# Side-chain replacements in a nanobody designed against a tRNA-binding domain

The target is the tRNA-binding domain of methionine--tRNA ligase from Halalkalibacterium halodurans.

Target sequence: DFSKVELRIAEVIDAEPVKKADRLLKIQLDLGYEKRQVVSGIAKYYSPSDLIGKKVICVTNLKPVKLRGELSQGMILAGSEGDQLRLATVDGALPNGSLVK

Starting nanobody, numbered sequentially along the chain: QVQLQESGGGLVQPGGSLRLSCAASGFIFILYYMYWVRQAPEKGLEWVSTILPLEDLTYYKDSVKGRFTVSRDNAKNTLYLQMNSLKPEDAAQYYCAKHDKVGEIDSTEGLSRGQGTQVTVSS

The two are predicted to dock like this:
């Protein structure tokens, strides 16, 4: 079942706070073959300006949901320990949309 | 065939605890936001809790925060609800649910649910 989770490299092209939801950011991702919005609870750890241009790992085959009215079409991966969180990324340049295995 | 089968309900005194389980099959469990919703007699369906596909984030109705904990075991395709400090107001049929249509993460819109398990709280 885990092997059925699709992971791809995406680039953050925009990020904004979600209105009246202080923990949520709405994030525009470039997957190369398309662009998507995801909503993520990382506002405590990252400002919108910190995110633009970052490469992230996106789960691309989740069922969509709305968080506080904002459509989320995926999830970005992060590692965490205690009260620290860091986004997962790649060690070098790869095209947007590249598969992560 | 999609199946959601809840269990673990029962009769408990106020202040007591119950742990509900939901066995899921017929869909790729790890890809779904999973929900607990409930319905008391003569009341509408009420959202209780939601957990994200990879267990990183959970959401709760305000009246249950601090008392209820939702969790999931993606290897066993099972959703759980630990209910502590139960109150008479918590008595209801509890349903495990998943999205069929896009809806708010903290609502009952667009959900499909199982048959439910009864929670009764009485002194």
């Amino acid at each position: 079942d885990f092997s059925k989770v699709e992971l791809r490299i995406a680039e953050v092209i925009d990020a904004e706070p979600v209105k009246k939801a202080d923990r949520l950011l709405k994030i525009q991702l470039d997957l190369g073959y398309e662009k998507r919005q995801v909503v993520s609870g990382i506002a405590k750890y990252y400002s919108p300006s910190d995110l633009i241009g970052k490469k992230v790992i996106c789960v691309t085959n989740l069922k969509p949901v709305k968080l506080r009215g904002e459509l989320s079409q995926g999830m970005i991966l992060a590692g965490s320990e205690g009260d620290q969180l860091r986004l997962a990324t790649v060690d070098g340049a790869l095209p947007n949309g590249s598969l992560v295995k | 065939q999609v199946q959601l089968q809840e269990s673990g309900g029962g009769l408990v005194q106020p202040g007591g605890s119950l742990r509900l389980s939901c066995a899921a099959s017929g869909f790729i469990f790890i890809l779904y936001y999973m929900y607990w919703v409930r319905q008391a007699p003569e009341k509408g369906l009420e959202w209780v809790s939601t957990i994200l596909p990879l267990e990183d984030l959970t959401y709760y109705k305000d009246s249950v925060k601090g008392r209820f904990t939702v969790s999931r075991d993606n290897a066993k395709n099972t959703l759980y609800l630990q209910m502590n400090s139960l109150k008479p107001e918590d008595a209801a049929q509890y349903y495990c649910a998943k999205h069929d249509k896009v809806g708010e993460i903290d609502s009952t819109e667009g959900l499909s649910r199982g048959q439910g398990t009864q929670v009764t709280v009485s002194s």

All structures and effects on binding are computed predictions, not measurements.

## Contacts across the three binding loops

The p.Tyr32Trp + p.Leu54Phe + p.Gly103Val mutant is predicted to leave the nanobody just as able to bind the target. Phe54 extends the contact with target Met75 to target Val5 and Val59, while Trp32 still lies against target Lys63 and Val103 keeps the backbone hydrogen bond to target Lys66. The individual effects could be small or could cancel. The starting design remains the parent sequence, the best so far and the basis for the next comparison.

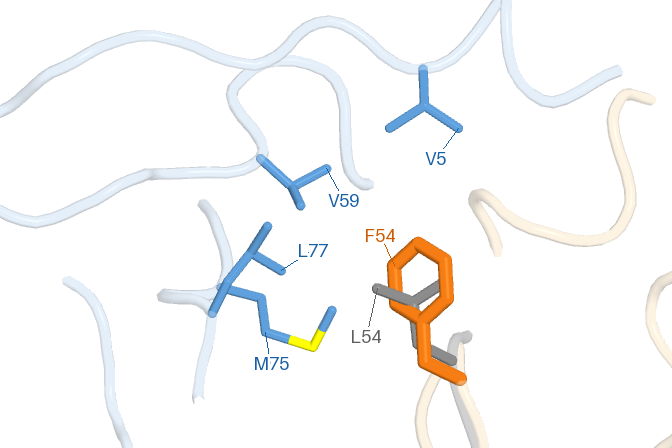
Binder p.Leu54Phe is shown with the old side chain in gray, the new one in orange, and target Val5, Val59, Met75 and Leu77 in blue. Throughout, dashed lines are the polar contacts of just the one model drawn; a bond that most other predictions lack is treated as absent in the text.

The p.Ile28Leu + p.Tyr33Trp + p.Pro53Asn mutant is modelled as binding far worse. Leu28 and Trp33 additionally reach target Asp1 and Leu67, respectively, but Asn53 only grazes target Leu62 and Met75, where proline sits closely, and the nanobody shifts on the target. A polar amide may suit this hydrophobic patch poorly, although the bulky tryptophan could also be responsible.

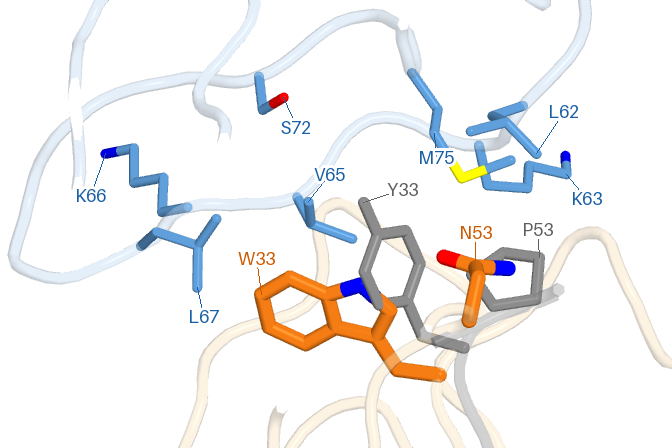
Binder p.Tyr33Trp + p.Pro53Asn is shown with target Leu62, Val65, Leu67 and Met75.

In the prediction, p.Val102Pro appears to compromise binding. Val102 in CDR3 rests against target Val65 and Lys66, whereas proline makes only marginal contact with target Pro64. The lost packing is a likely cause, and the rigid ring may also fit poorly beside the backbone pairing with target Lys66.

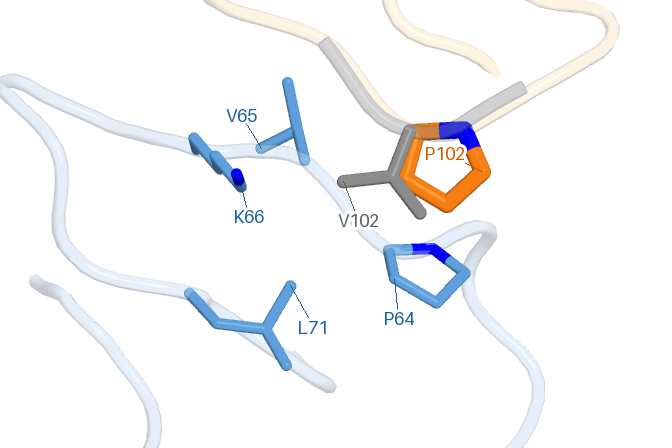
Binder p.Val102Pro is shown with target Pro64, Val65, Lys66 and Leu71.

The p.Ile28Thr + p.Tyr59Phe + p.Gly103Val mutant is expected to leave the nanobody better able to bind, and becomes the parent sequence. Binder Phe59 settles against target Leu67, which tyrosine only brushes, perhaps because a ring without a hydroxyl better suits that nonpolar neighbor. Thr28 and Val103 preserve the contacts with target Lys4 and Lys66, and the binder backbone at Thr58 gains a hydrogen bond to target Arg23. No single replacement can be credited.

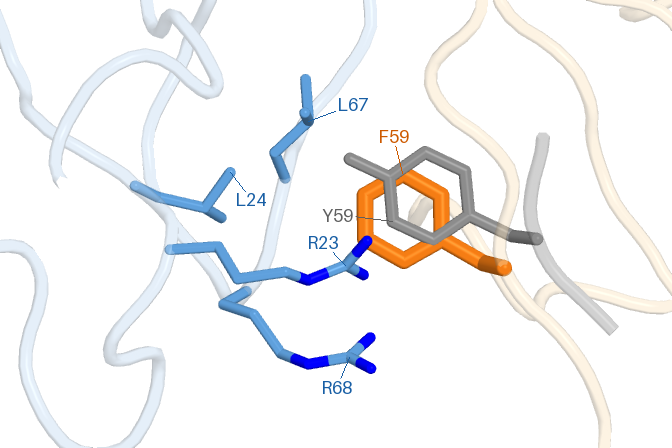
Binder p.Tyr59Phe is shown with target Arg23, Leu24, Leu67 and Arg68.

The p.Phe59Tyr + p.His99Gln + p.Val102Ala mutant is predicted to bind far worse than this new parent sequence. The restored tyrosine largely withdraws from target Leu67, and Ala102 retains target Pro64 but loses target Val65 and Lys66. Gln99 adds a hydrogen bond to the backbone of target Pro64, which apparently cannot offset the combined losses.

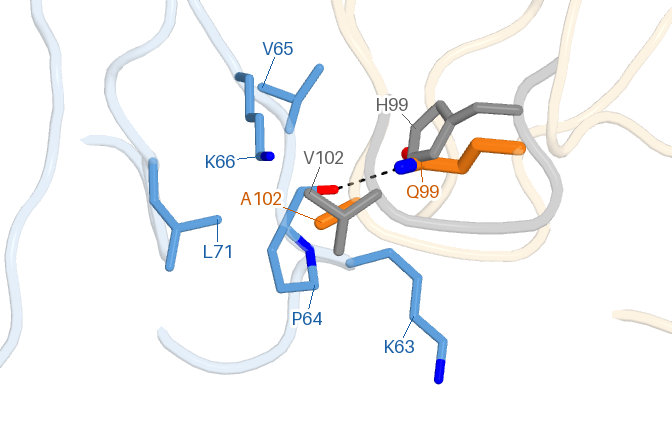
Binder p.His99Gln + p.Val102Ala is shown with target Lys63, Pro64, Val65 and Lys66.

## CDR1 and CDR3 along target Asn61 to Leu71

As modelled, p.Tyr33Lys appears to compromise binding severely. In the parent sequence, Tyr33 spans target Val65 and Leu67. Lysine keeps only the first contact, and binder Leu52 and Pro53 lose target Met75. A flexible, charged chain is probably a poor substitute for a ring over these hydrophobic residues.

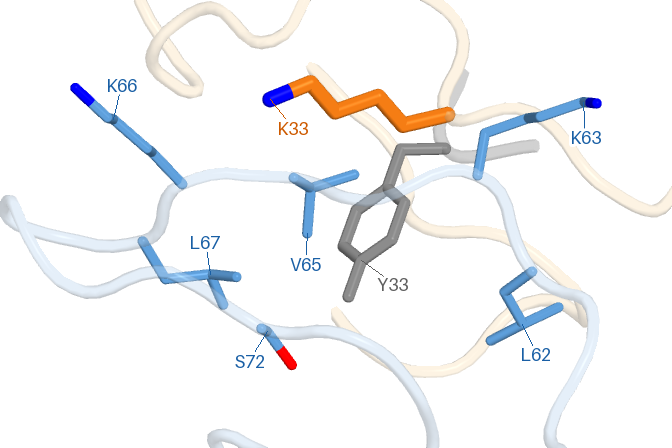
Binder p.Tyr33Lys is shown with target Leu62, Val65 and Leu67.

The p.Val102Tyr mutant is predicted to leave the nanobody much less able to bind. Tyrosine keeps valine's partners and adds target Leu71, but binder Leu31 and Thr58 lose their hydrogen bonds to target Lys63 and Arg23. Accommodating the large ring may disturb other parts of the interface.

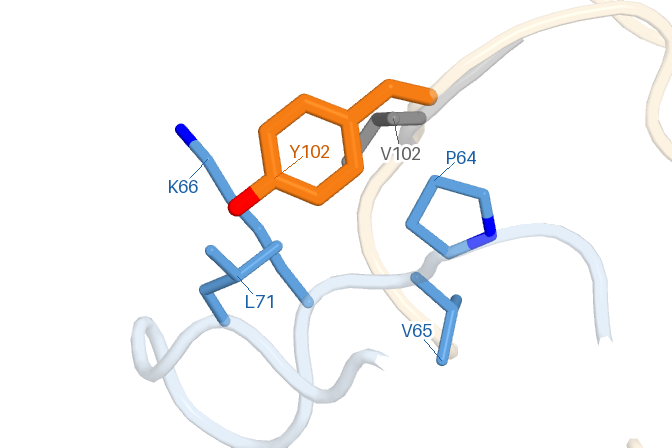
Binder p.Val102Tyr is shown with target Pro64, Val65, Lys66 and Leu71.

The p.Leu31Gly mutant has far weaker computed binding. Glycine preserves the backbone hydrogen bond to target Lys63 but has no side chain to cover target Asn61 and Leu62. The leucine packing therefore seems important, although added flexibility in CDR1 may contribute.

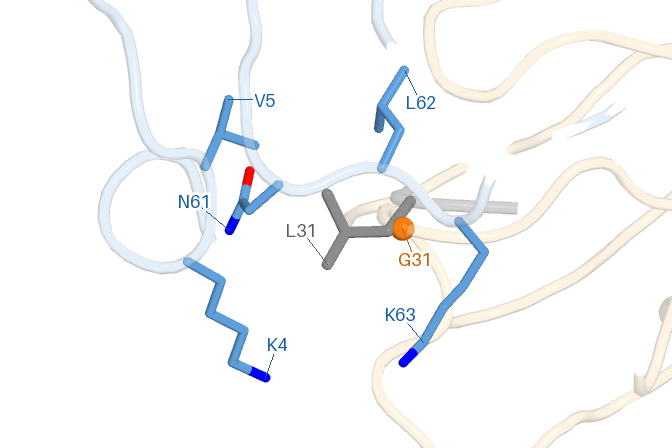
Binder p.Leu31Gly is shown with target Asn61, Leu62 and Lys63.

## The target Met75 patch and Arg68 loop

On its own, p.Leu54Phe appears neutral in the prediction. Leucine touches target Met75, and phenylalanine again adds target Val5 and Val59. Covering more of this hydrophobic surface brings no evident benefit, and Leu54 stays.

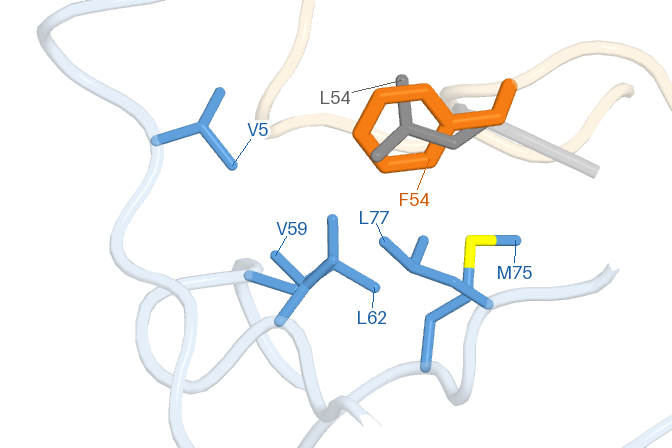
Binder p.Leu54Phe is shown with target Val5, Val59 and Met75.

The p.Thr28Ile + p.Leu54Phe + p.Val103Ala mutant is expected to leave the nanobody less able to bind. Ile28 still meets target Lys4 and Ala103 still pairs with target Lys66, but binder Thr58 and His99 lose target Arg23 and Lys63. Since Phe54 makes the same contacts without penalty on its own, position 28, position 103 or both are implicated, though their direct contacts do not show why.

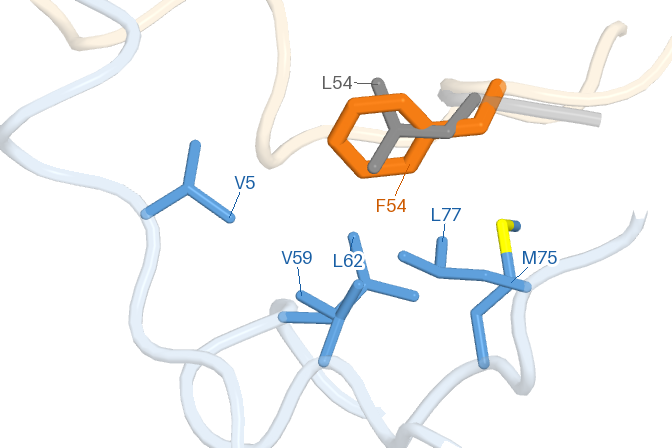
Binder p.Leu54Phe is shown with target Val5, Val59, Leu62, Met75 and Leu77.

The p.Glu104Asp mutant is modelled as binding worse. Both acids lie against target Lys66 and Arg68 and hydrogen-bond to the backbone of target Arg68 and Gly69. Only the contact between binder Glu55 and target Met75 disappears. The local contacts leave the result unexplained, although the shorter chain might reach its partners with poorer geometry.

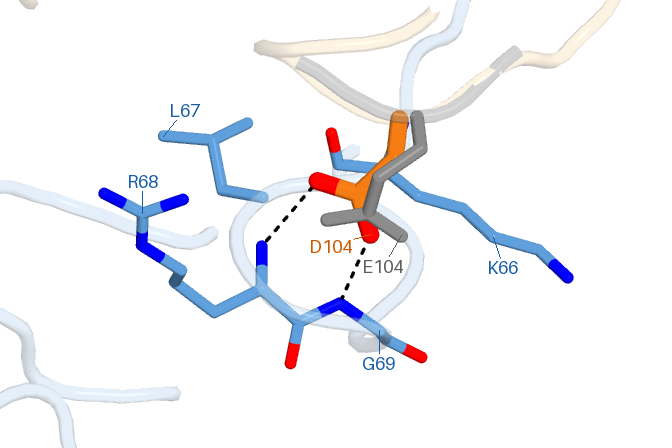
Binder p.Glu104Asp is shown with target Lys66, Leu67, Arg68 and Gly69.

Predicted binding appears unchanged by p.Thr58Tyr, which is not retained. The hydrogen bond from this residue's backbone to target Arg23 disappears, and tyrosine finds no lasting partner. That bond seems dispensable, so its loss in earlier mutants is unlikely to explain their outcomes alone.

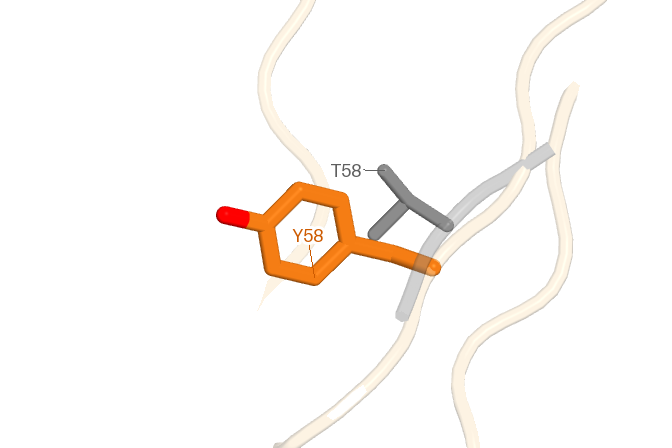
Binder p.Thr58Tyr is shown with no target residue near enough to draw.

The p.Leu52Ser mutant is predicted to leave the nanobody better able to bind, and is carried forward as the parent sequence. Leucine contacts target Met75, whereas serine has no consistent partner on the target. Binder Asp56 takes over that methionine as Pro53 and Glu55 leave it, while binder Ile30 and His99 gain target Asp1 and Val65. The benefit may be indirect, with a smaller residue letting the loops settle differently.

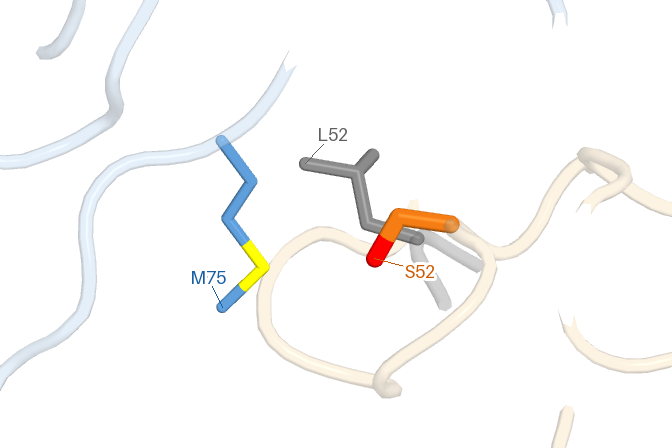
Binder p.Leu52Ser is shown with target Met75.

## Target Lys63 and the adjoining strand

The p.Tyr32Gln mutant is expected to bind worse. Glutamine still lies against target Lys63, but binder Leu31 loses its backbone hydrogen bond to that lysine, and binder Ile30 leaves target Asp1 and Val5. An aromatic ring may position CDR1 better than a flexible amide does.

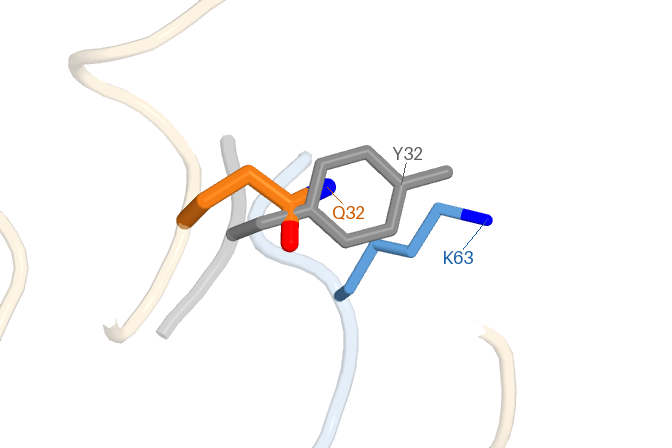
Binder p.Tyr32Gln is shown with target Lys63.

As computed, p.Tyr32Trp appears to boost binding, and it enters the parent sequence. Like tyrosine, tryptophan rests on target Lys63, while binder Leu54 gains target Val59. The broader ring may cover the lysine's aliphatic stem better or offer a stronger cation–π interaction. The first mutant contains this replacement without a net gain, so its value seems to depend on the surrounding sequence.

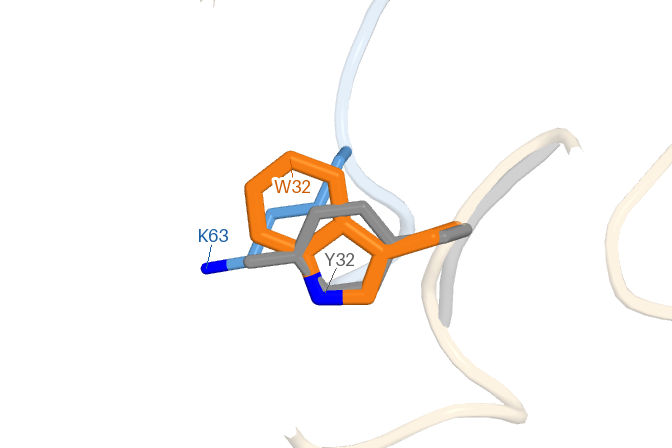
Binder p.Tyr32Trp is shown with target Lys63.

The p.Val103Leu mutant is predicted to leave the nanobody just as able to bind, so valine stays. Both residues engage target Lys66 through the backbone, which plausibly makes the difference between these similar side chains unimportant.

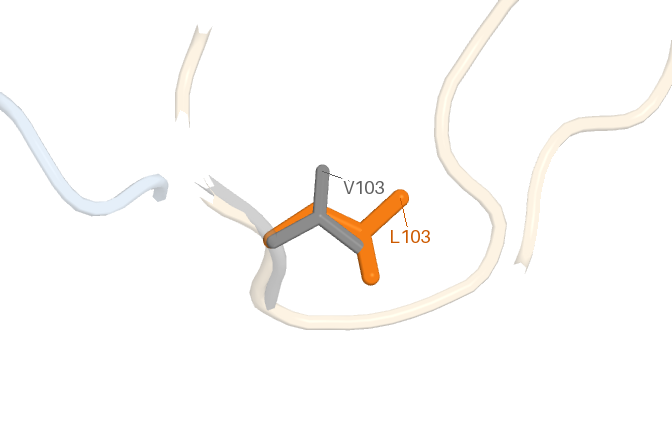
Binder p.Val103Leu is shown with no target residue near enough to draw.

The p.Leu54Asp + p.Phe59Tyr + p.Val102Pro mutant has weaker modelled binding. Asp54 keeps target Met75 but loses target Val59, binder Tyr59 scarcely reaches target Leu67, and Pro102 trades target Val65 and Lys66 for target Leu71. Each replacement gives up some nonpolar packing, and aspartate puts a charge beside a hydrophobic patch, but their contributions cannot be separated.

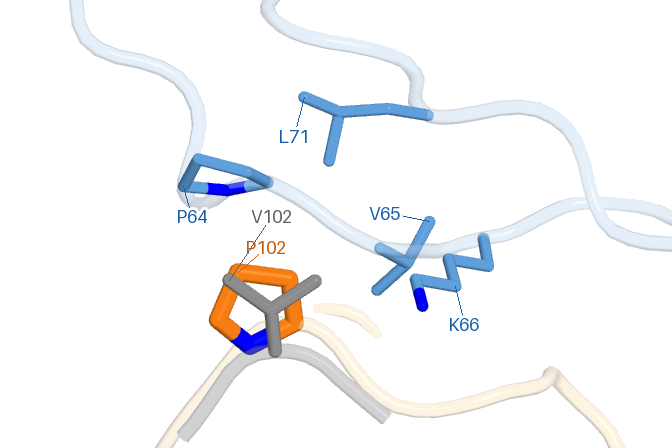
Binder p.Val102Pro is shown with target Pro64, Val65, Lys66 and Leu71.

In the prediction, p.Lys101Asn appears neutral and is not kept. Either side chain only skims target Pro64, suggesting that this position contributes little directly.

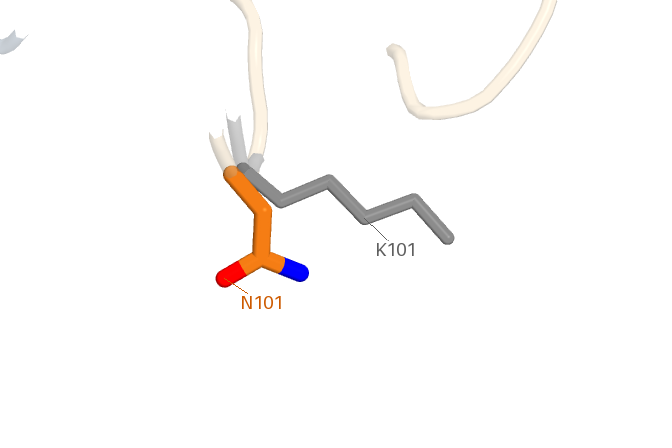
Binder p.Lys101Asn is shown with no target residue near enough to draw.

The p.Trp32Ser mutant is expected to leave the nanobody far less able to bind. Target Lys63 loses both the tryptophan packing and its backbone hydrogen bond with binder Leu31, and now lies near the like charge of binder Lys98. Together with the glutamine result, this supports a role for a large aromatic residue at position 32.

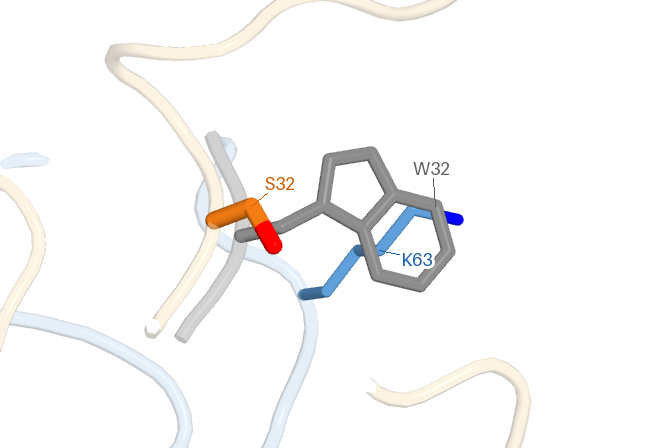
Binder p.Trp32Ser is shown with target Lys63.

## The interface as a whole

The best design is p.Ile28Thr + p.Tyr32Trp + p.Leu52Ser + p.Tyr59Phe + p.Gly103Val. It is predicted to bind far better than the starting nanobody, with a confidently modelled interface.

Final sequence: QVQLQESGGGLVQPGGSLRLSCAASGFTFILWYMYWVRQAPEKGLEWVSTISPLEDLTFYKDSVKGRFTVSRDNAKNTLYLQMNSLKPEDAAQYYCAKHDKVVEIDSTEGLSRGQGTQVTVSS

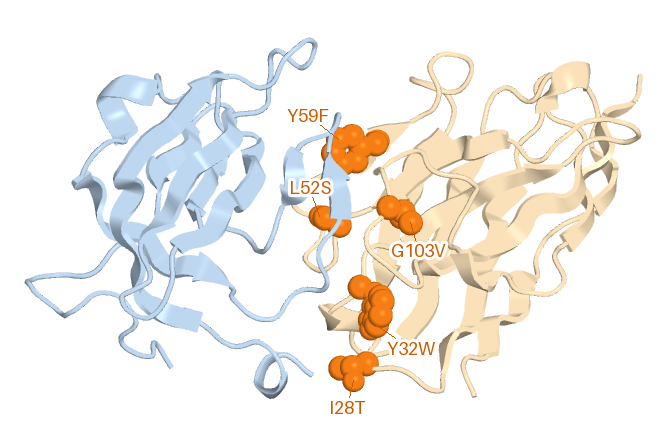
The final complex is shown with the target in pale blue, the binder in pale orange, and side chains that differ from the start as orange spheres.

The predictions favor a binder that follows target Asn61 to Gly69, pairing the backbone of binder Leu31 with target Lys63 and that of binder Val103 and Ile105 with target Lys66. Around these bonds, the preferred binder side chains are leucine at 31, tryptophan at 32, tyrosine at 33, valine at 102 and glutamate at 104. Serine is preferred to leucine at 52, while Thr28, Phe59 and Val103 are supported as a group. Binder positions 54 and 103 accept a larger hydrophobic residue, and 58 and 101 tolerate the replacements tried.

The predictions argue against removing the side chain at binder position 31, giving up the ring at 32, placing lysine at 33, introducing proline or a bulky ring at 102, and shortening the acid at 104. Additional contacts do not by themselves improve predicted binding, particularly when the backbone pairing with target Lys63 is lost in exchange.